Student: How does a binder grip a surface where carboxylates lie among hydrophobic side chains? Covering the greasy parts is favorable, but taking water away from an acid is costly unless something compensates. The target is a plasmid stabilization system protein from Shewanella, possibly a single domain of it.

Target sequence: MSVVKLEYTKTFEDTVNSAISHYSQWNEEIAVIERIEAVIDAFEVSVMQNPLSHSLCQELVELGVTQVRHAIKEDFRILYEVSYVSGEVLITVLLFLSQRQSIQNQLINHCLVYK

Starting nanobody: EVQLLESGGGLVQAGDSLRLSCAASGRTDSVRAMGWFRQAPGKEREFVAAIKLRSGVTYYADSVKGRFTISRDNAKNTVYLQMNSLKPEDTAIYYCAASTRLYFLYNNEESGYDYWGQGTQVTVSS

Structure prediction before any mutation:
């Protein structure tokens, strides 16, 4: 029925690359990439079926950002937002984080603007 | 090495439908995504549609959104492009492309694809 479109930000790509570099210090790079890819694939399946299937990121809600959702899988979070334009659903994928990373520090480090 | 074989092109009338197929062979376990590009006479080759083979996530150019549908049959290593409501502007050579990147985040650039088919002609007359 509705057309669902996924877009990935440069910041998401950068944070994926940073996670790969970080975990490859203690693991085979291929295995790290395959694990991260599986997390991204599972995320994509869930949001293409239901864009609103994951809760709002409460840490960001507390900072006044009320449109960012987070999908949690294994040790990772994927932050995204959903927009509605001309009958289309647009999912904008913003950040790839480990569960231990501070969202505030990652916003500062990557100069994220929630819009 | 991956080989891609397109089929299903032809001559049709405006408003008709046509289904393209692309069968992958060879080292297909390395293929992460497949897609379609097209090139009209005198124009640059442009992105049409793509699908990630594991997740099933699809991407479409704005010019075909709502009219074209990409789908997959992983058991046959084949992707399909269902083209409905065809227009003369859709006339082009359609190329199948495959990406073997370990992760694949977006797909509207030719540089993201490692293997290419020879193309199949689609002609839409008014």
């Amino acid at each position: 029925m509705s057309v669902v479109k996924l877009e990935y930000t440069k910041t998401f790509e950068d944070t994926v690359n940073s996670a790969i570099s970080h975990y490859s210090q203690w693991n085979e790079e291929i295995a790290v990439i395959e694990r991260i890819e599986a997390v991204i694939d599972a995320f994509e399946v869930s949001v293409m079926q239901n864009p609103l299937s994951h809760s709002l990121c409460q840490e960001l809600v507390e900072l006044g950002v009320t449109q960012v959702r987070h999908a949690i899988k294994e040790d990772f979070r994927i932050l995204y937002e959903v927009s509605y334009v001309s009958g289309e659903v647009l999912i904008t994928v913003l950040l790839f984080l480990s569960q231990r990373q501070s969202i505030q520090n990652q916003l500062i480090n990557h100069c994220l603007v929630y819009k | 090495e991956v080989q891609l074989l397109e089929s299903g092109g032809g001559l049709v009338q405006a408003g008709d439908s046509l289904r393209l197929s692309c069968a992958a062979s060879g080292r297909t376990d390395s293929v992460r995504a497949m897609g379609w590009f097209r090139q009209a006479p005198g124009k640059e080759r442009e992105f049409v549609a793509a699908i990630k083979l594991r997740s099933g996530v699809t991407y479409y150019a704005d010019s075909v959104k709502g009219r074209f549908t990409i789908s997959r049959d992983n058991a046959k290593n084949t992707v399909y492009l269902q083209m409905n409501s065809l227009k003369p502007e859709d006339t082009a050579i359609y190329y199948c492309a495959a990406s073997t990147r370990l992760y694949f985040l977006y797909n509207n650039e030719e540089s993201g694809y490692d293997y290419w088919g020879q193309g199949t002609q689609v002609t839409v007359s008014s």

Tutor: That is the problem at this largely helical site. Every structure and outcome here is computed, and none comes from measurement. Residues are numbered sequentially along each chain, without an antibody scheme. Each round mutates the parent, the best design so far.

Student: What does N108→D do in the binder's CDR3?

Tutor: It ranks about the same. Neither the starting design nor the mutant settles into a reliable pose, so there are no contacts to compare. The start remains the parent.

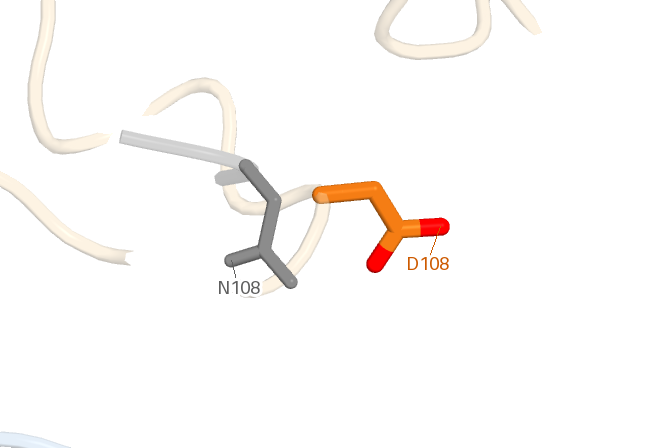
N108→D, with the old binder laid onto the new pose, the old side chain gray and the new orange; target residues, blue in close-ups, are too distant to appear. Dashes in these pictures mark polar contacts in a single prediction; the text goes by what most predictions agree on, which may be fewer bonds.

Student: And T100→R/L102→A/Y103→P, also in CDR3?

Tutor: Predicted affinity increases greatly, and this becomes the parent. A credible pose appears, with binder A102 against target D41 and P103 grazing target E37, while R100 makes no lasting contact. A smaller side chain and a rigid proline may help the loop fit, but the three mutations cannot be credited separately.

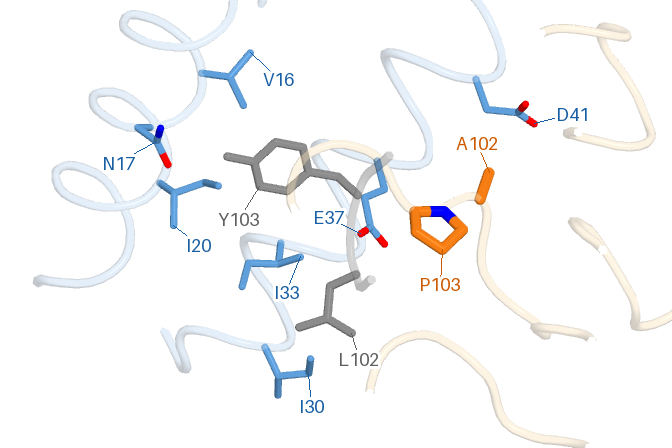
Y103→P and L102→A, with target residues including I33, E37 and D41.

Student: What about S55→K/V57→Y in CDR2, together with R101→L in CDR3?

Tutor: That ranks far worse. In the parent, S55 hydrogen-bonds to target E44 and lies against V45, V57 meets target E44 and M48, and R101 rests on target E34 while forming a salt bridge with E37. The mutant cannot be placed reliably. Crowding in CDR2 and the lost charge are both plausible causes.

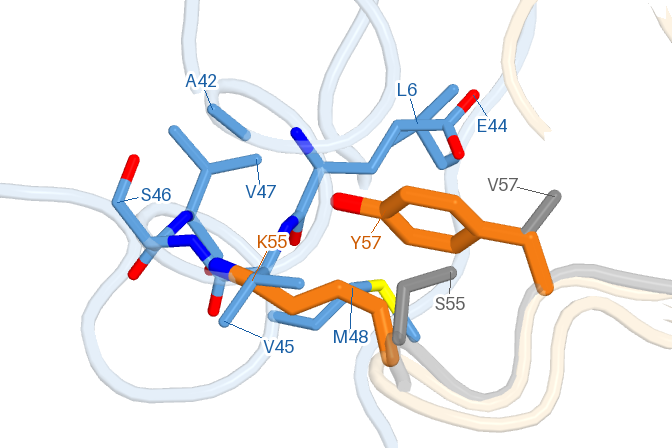
S55→K and V57→Y laid onto the parent's pose, near target E44, V45 and M48.

Student: How does S55→F fare alone?

Tutor: Computed binding goes down sharply. The ring lies on target V45 and M48 but gives up serine's hydrogen bond to E44. Elsewhere, binder V57, Y59 and F104 gain contacts with target L6, Y8 and E37, respectively, while the losses include binder R54's salt bridge to target D41. The bulk seems to shift the interface into a poorer arrangement.

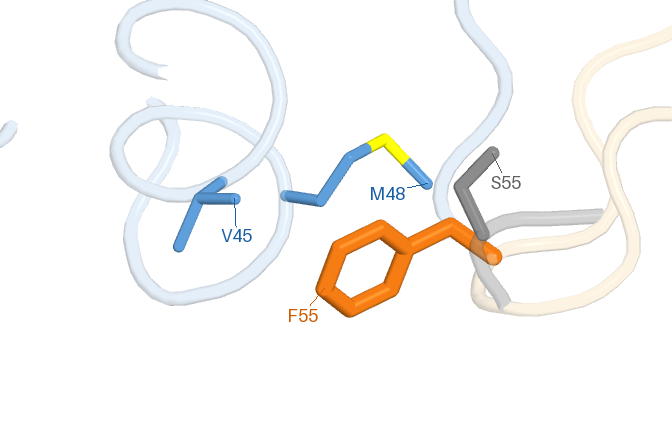
S55→F, with the old binder laid onto the new pose, beside target V45 and M48.

Student: What happens with Y59→F in CDR2?

Tutor: It ranks worse, so tyrosine stays. Y59 only brushes target E44, and phenylalanine has no persistent contact. The hydroxyl may suit this acidic edge, though so light a touch explains little.

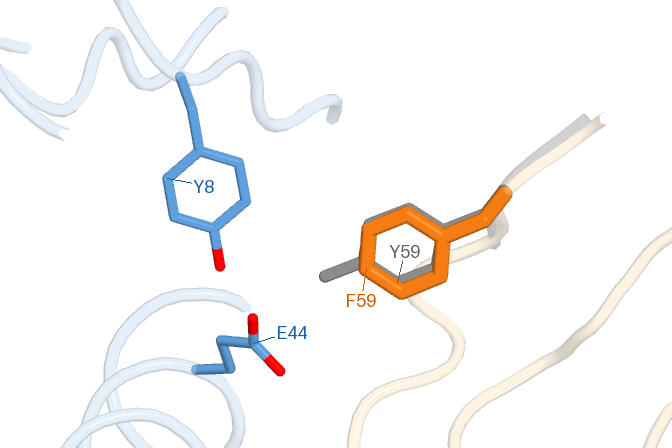
Y59→F, with target Y8 and E44.

Student: And V31→T/R32→K in CDR1, with K52→G in CDR2?

Tutor: Predicted affinity is essentially unchanged, and the parent is kept. Neither CDR1 position engages the target, before or after. Glycine removes K52's salt bridge to target E44, and binder S55 loses its hydrogen bond there, but Y59 gains one and CDR3's packing shifts. Such exchanges may offset the loss.

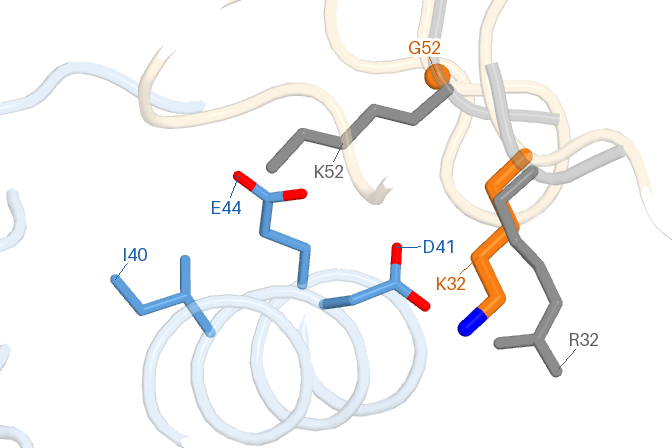
K52→G and R32→K, with target I40, D41 and E44.

Student: What does S55→K do by itself?

Tutor: It is strongly disfavored by the calculation. Serine's fit against target E44 and V45 gives way to a complex with no dependable pose. Lysine beside glutamate sounds attractive, but since phenylalanine also fares badly, limited room is the likelier issue. This mutation could account for round three, though that does not clear its companions.

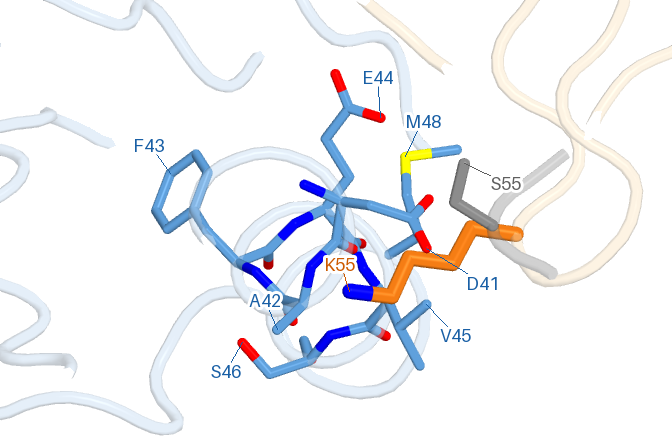
S55→K laid onto the parent's pose, among target D41, E44, V45 and M48.

Student: How about K52→Q/S55→I/F104→W, spanning CDR2 and CDR3?

Tutor: Predicted affinity decreases steeply, and the pose becomes uncertain. The parent's F104 nestles among target Y8, F12, E13, V16 and I40, a mostly hydrophobic patch where tryptophan may be too large. However, the binder also loses the K52 and S55 side chains that pair with target E44, so the cause is unresolved.

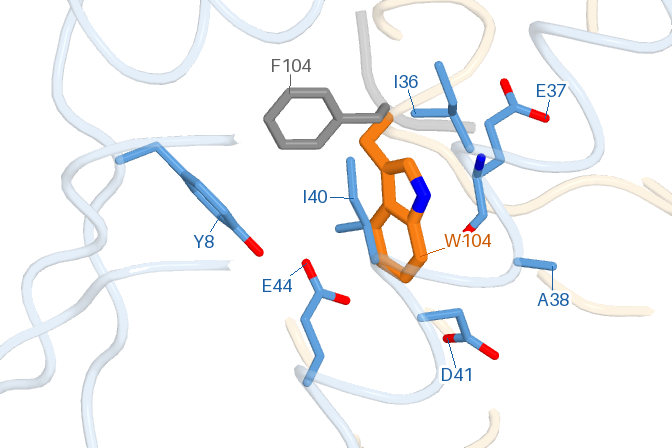
F104→W laid onto the parent's pose, near target Y8, E37, I40 and D41.

Student: What comes of S55→H/V57→L/L105→Q?

Tutor: This ranks far worse, with no trustworthy pose. In the parent's CDR3, L105 lies along target E13, V16 and N17, and glutamine would make that contact more polar. The other two mutations enlarge side chains facing target E44, V45 and M48. Crowding at binder position 55 fits again, although it is not isolated here.

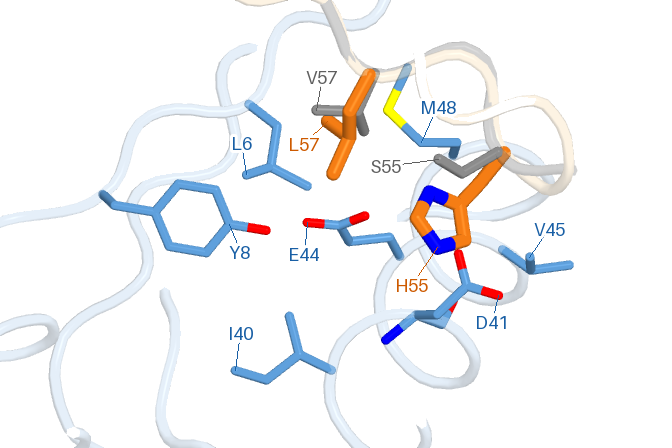
S55→H and V57→L laid onto the parent's pose, near target L6, E44, V45 and M48.

Student: And N107→R in CDR3?

Tutor: Computed binding goes up, giving a new parent. Asparagine has no stable partner, whereas the longer, positive arginine forms a salt bridge with target E13. Binder L105 also reaches target I20. S55 loses its hydrogen bond to target E44, which suggests that serine's fit matters more than that bond.

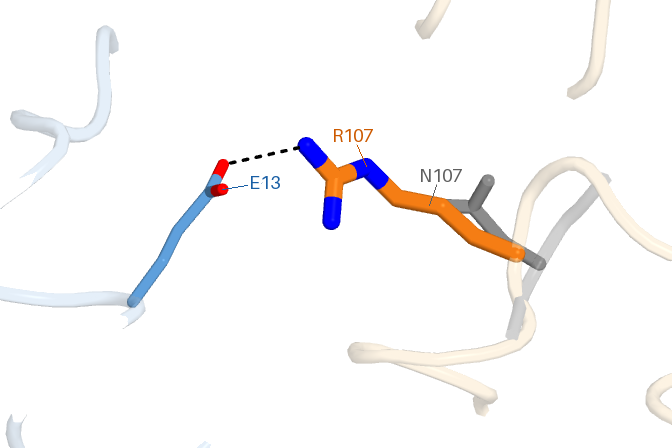
N107→R, with target E13.

Student: What is the result of R54→Y/S55→G/F104→E?

Tutor: The calculation heavily disfavors it, and no clear pose emerges. In the parent's CDR2, R54 pairs with target D41 and leans on V45, and tyrosine cannot supply its charge. Glycine removes serine's packing and may loosen the loop, while glutamate would put a charge in the target's hydrophobic patch, near other acids. Any of these could contribute.

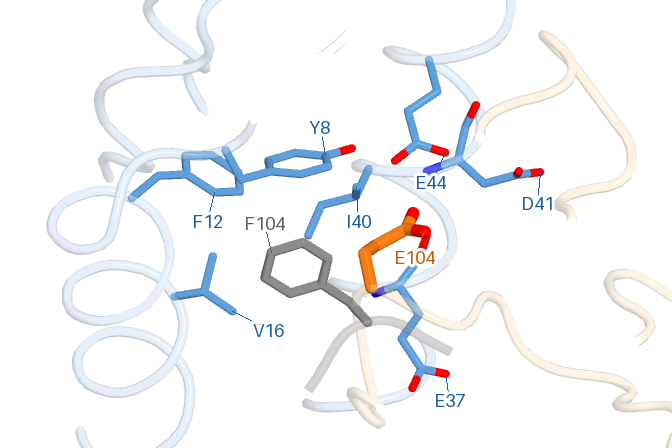
F104→E laid onto the parent's pose, among target Y8, F12, V16, E37 and I40.

Student: How does R54→M/Y59→W/R101→L compare?

Tutor: It ranks far worse. M54 just grazes target V45 and L101 still rests on target E34, but the salt bridges to D41 and E37 are gone. W59 loses tyrosine's faint contacts with target Y8 and E44. A new hydrogen bond from binder F104's backbone to E37 apparently cannot make up for the two missing arginines.

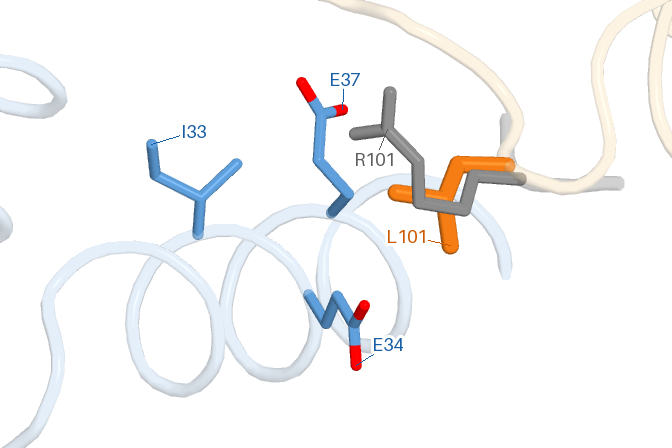
R101→L, with target I33, E34 and E37.

Student: What about R54→Q/F104→Y/Y106→I?

Tutor: Computed binding goes down a long way. Q54 lacks the salt bridge to target D41. Y104 keeps most of phenylalanine's contacts but loses target E13, and its neighbor L105 leaves target V16 and N17. I106 drops a slight touch on target I33. The missing arginine is again a suspect, as is disturbed CDR3 packing.

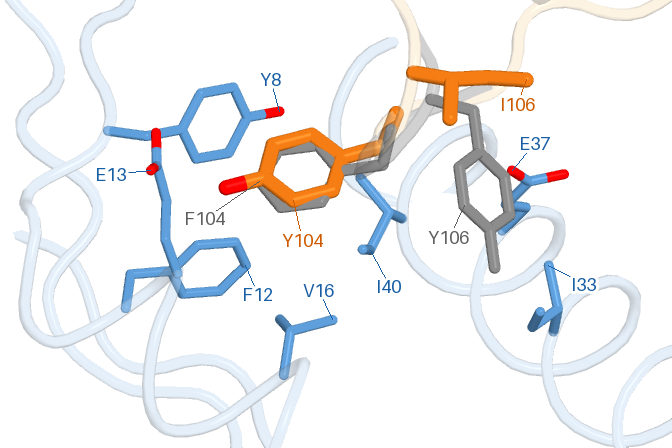
F104→Y and Y106→I, with target residues including Y8, F12, V16, I33 and I40.

Student: And K52→H/R54→L/F104→I?

Tutor: There is a large decrease in predicted affinity, and the binder's placement is unreliable. The side chains that form salt bridges with target E44 and D41 are both replaced, and isoleucine may cover the hydrophobic patch less well than a flat ring. Their shares cannot be separated.

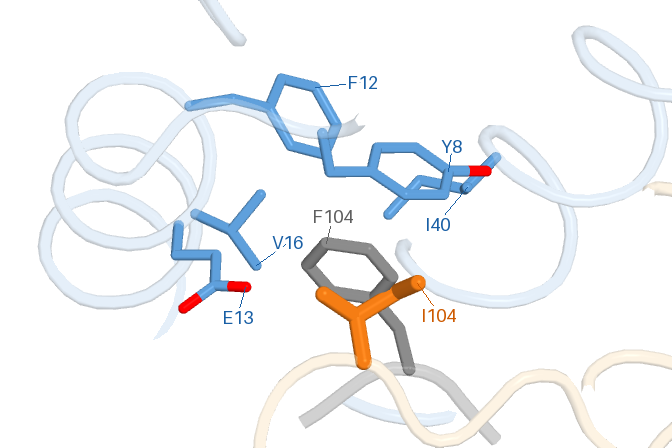
F104→I, with target Y8, F12, E13, V16 and I40.

Student: What does R32→K/Y106→S/N108→D do?

Tutor: It is favored by the calculation and becomes the parent. Binder position 106 trades a glancing contact with target I33 for one with E37, positions 32 and 108 still have no regular partner, and L105 loses target I20. These contacts do not explain the gain. R32→K and N108→D each appear in a neutral round, but on other parents, so Y106→S cannot take the credit.

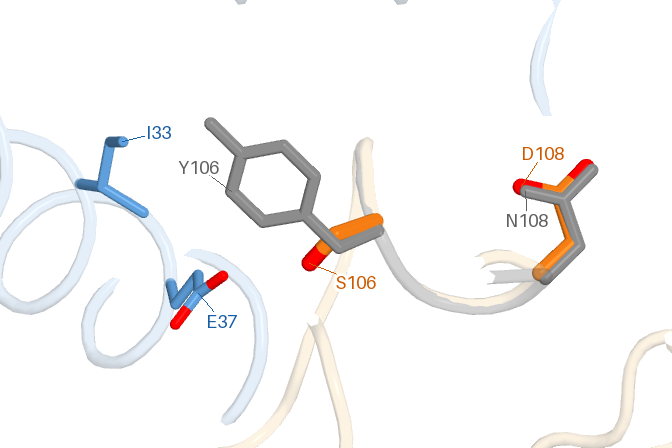
Y106→S and N108→D, with target I33 and E37.

Student: How does R107→D fare?

Tutor: It ranks far worse, so arginine stays. The salt bridge to target E13 disappears, and aspartate finds no partner. Binder F104 loses target Y8, while L105 moves from target V16 and N17 onto Y8. With arginine preferred to both asparagine and aspartate, a positive side chain that reaches E13 probably helps hold this loop in place.

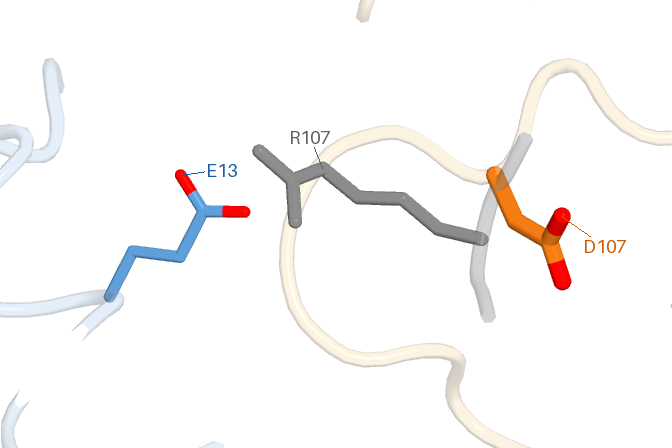
R107→D, with target E13.

Student: Which design is best overall?

Tutor: The one from round fifteen, carrying R32→K/T100→R/L102→A/Y103→P/Y106→S/N107→R/N108→D. It ranks far better than the start, and its interface is predicted with confidence.

Its sequence is: EVQLLESGGGLVQAGDSLRLSCAASGRTDSVKAMGWFRQAPGKEREFVAAIKLRSGVTYYADSVKGRFTISRDNAKNTVYLQMNSLKPEDTAIYYCAASRRAPFLSRDEESGYDYWGQGTQVTVSS

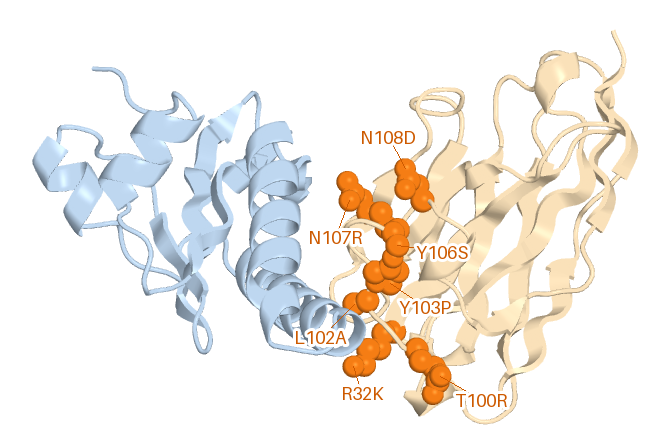
The whole final complex, with the target pale blue, the binder pale orange and side chains that differ from the start as orange spheres.

Student: So what does this target want from a binder?

Tutor: The predictions favor hydrophobic packing flanked by positive partners for the target's acids. Binder F104 covers the patch around target Y8, F12, V16 and I40, L105 lies on target V16 and N17, and small A102 fits against target D41. Phenylalanine and leucine are the safer choices at 104 and 105, though their replacements always come with other mutations.

Around them, binder R107 pairs with target E13, R101 with E37, R54 with D41 and K52 with E44. The evidence is cleanest for R107. Support for R54 and R101 comes from combined mutations, and K52 appears dispensable in at least one setting.

In CDR2, the predictions favor a compact serine at 55, beside V57 on target E44 and M48, and tyrosine over phenylalanine at 59. They disfavor bulk at 55, an acid at 107, and combinations that strip away the arginines facing the target's carboxylates.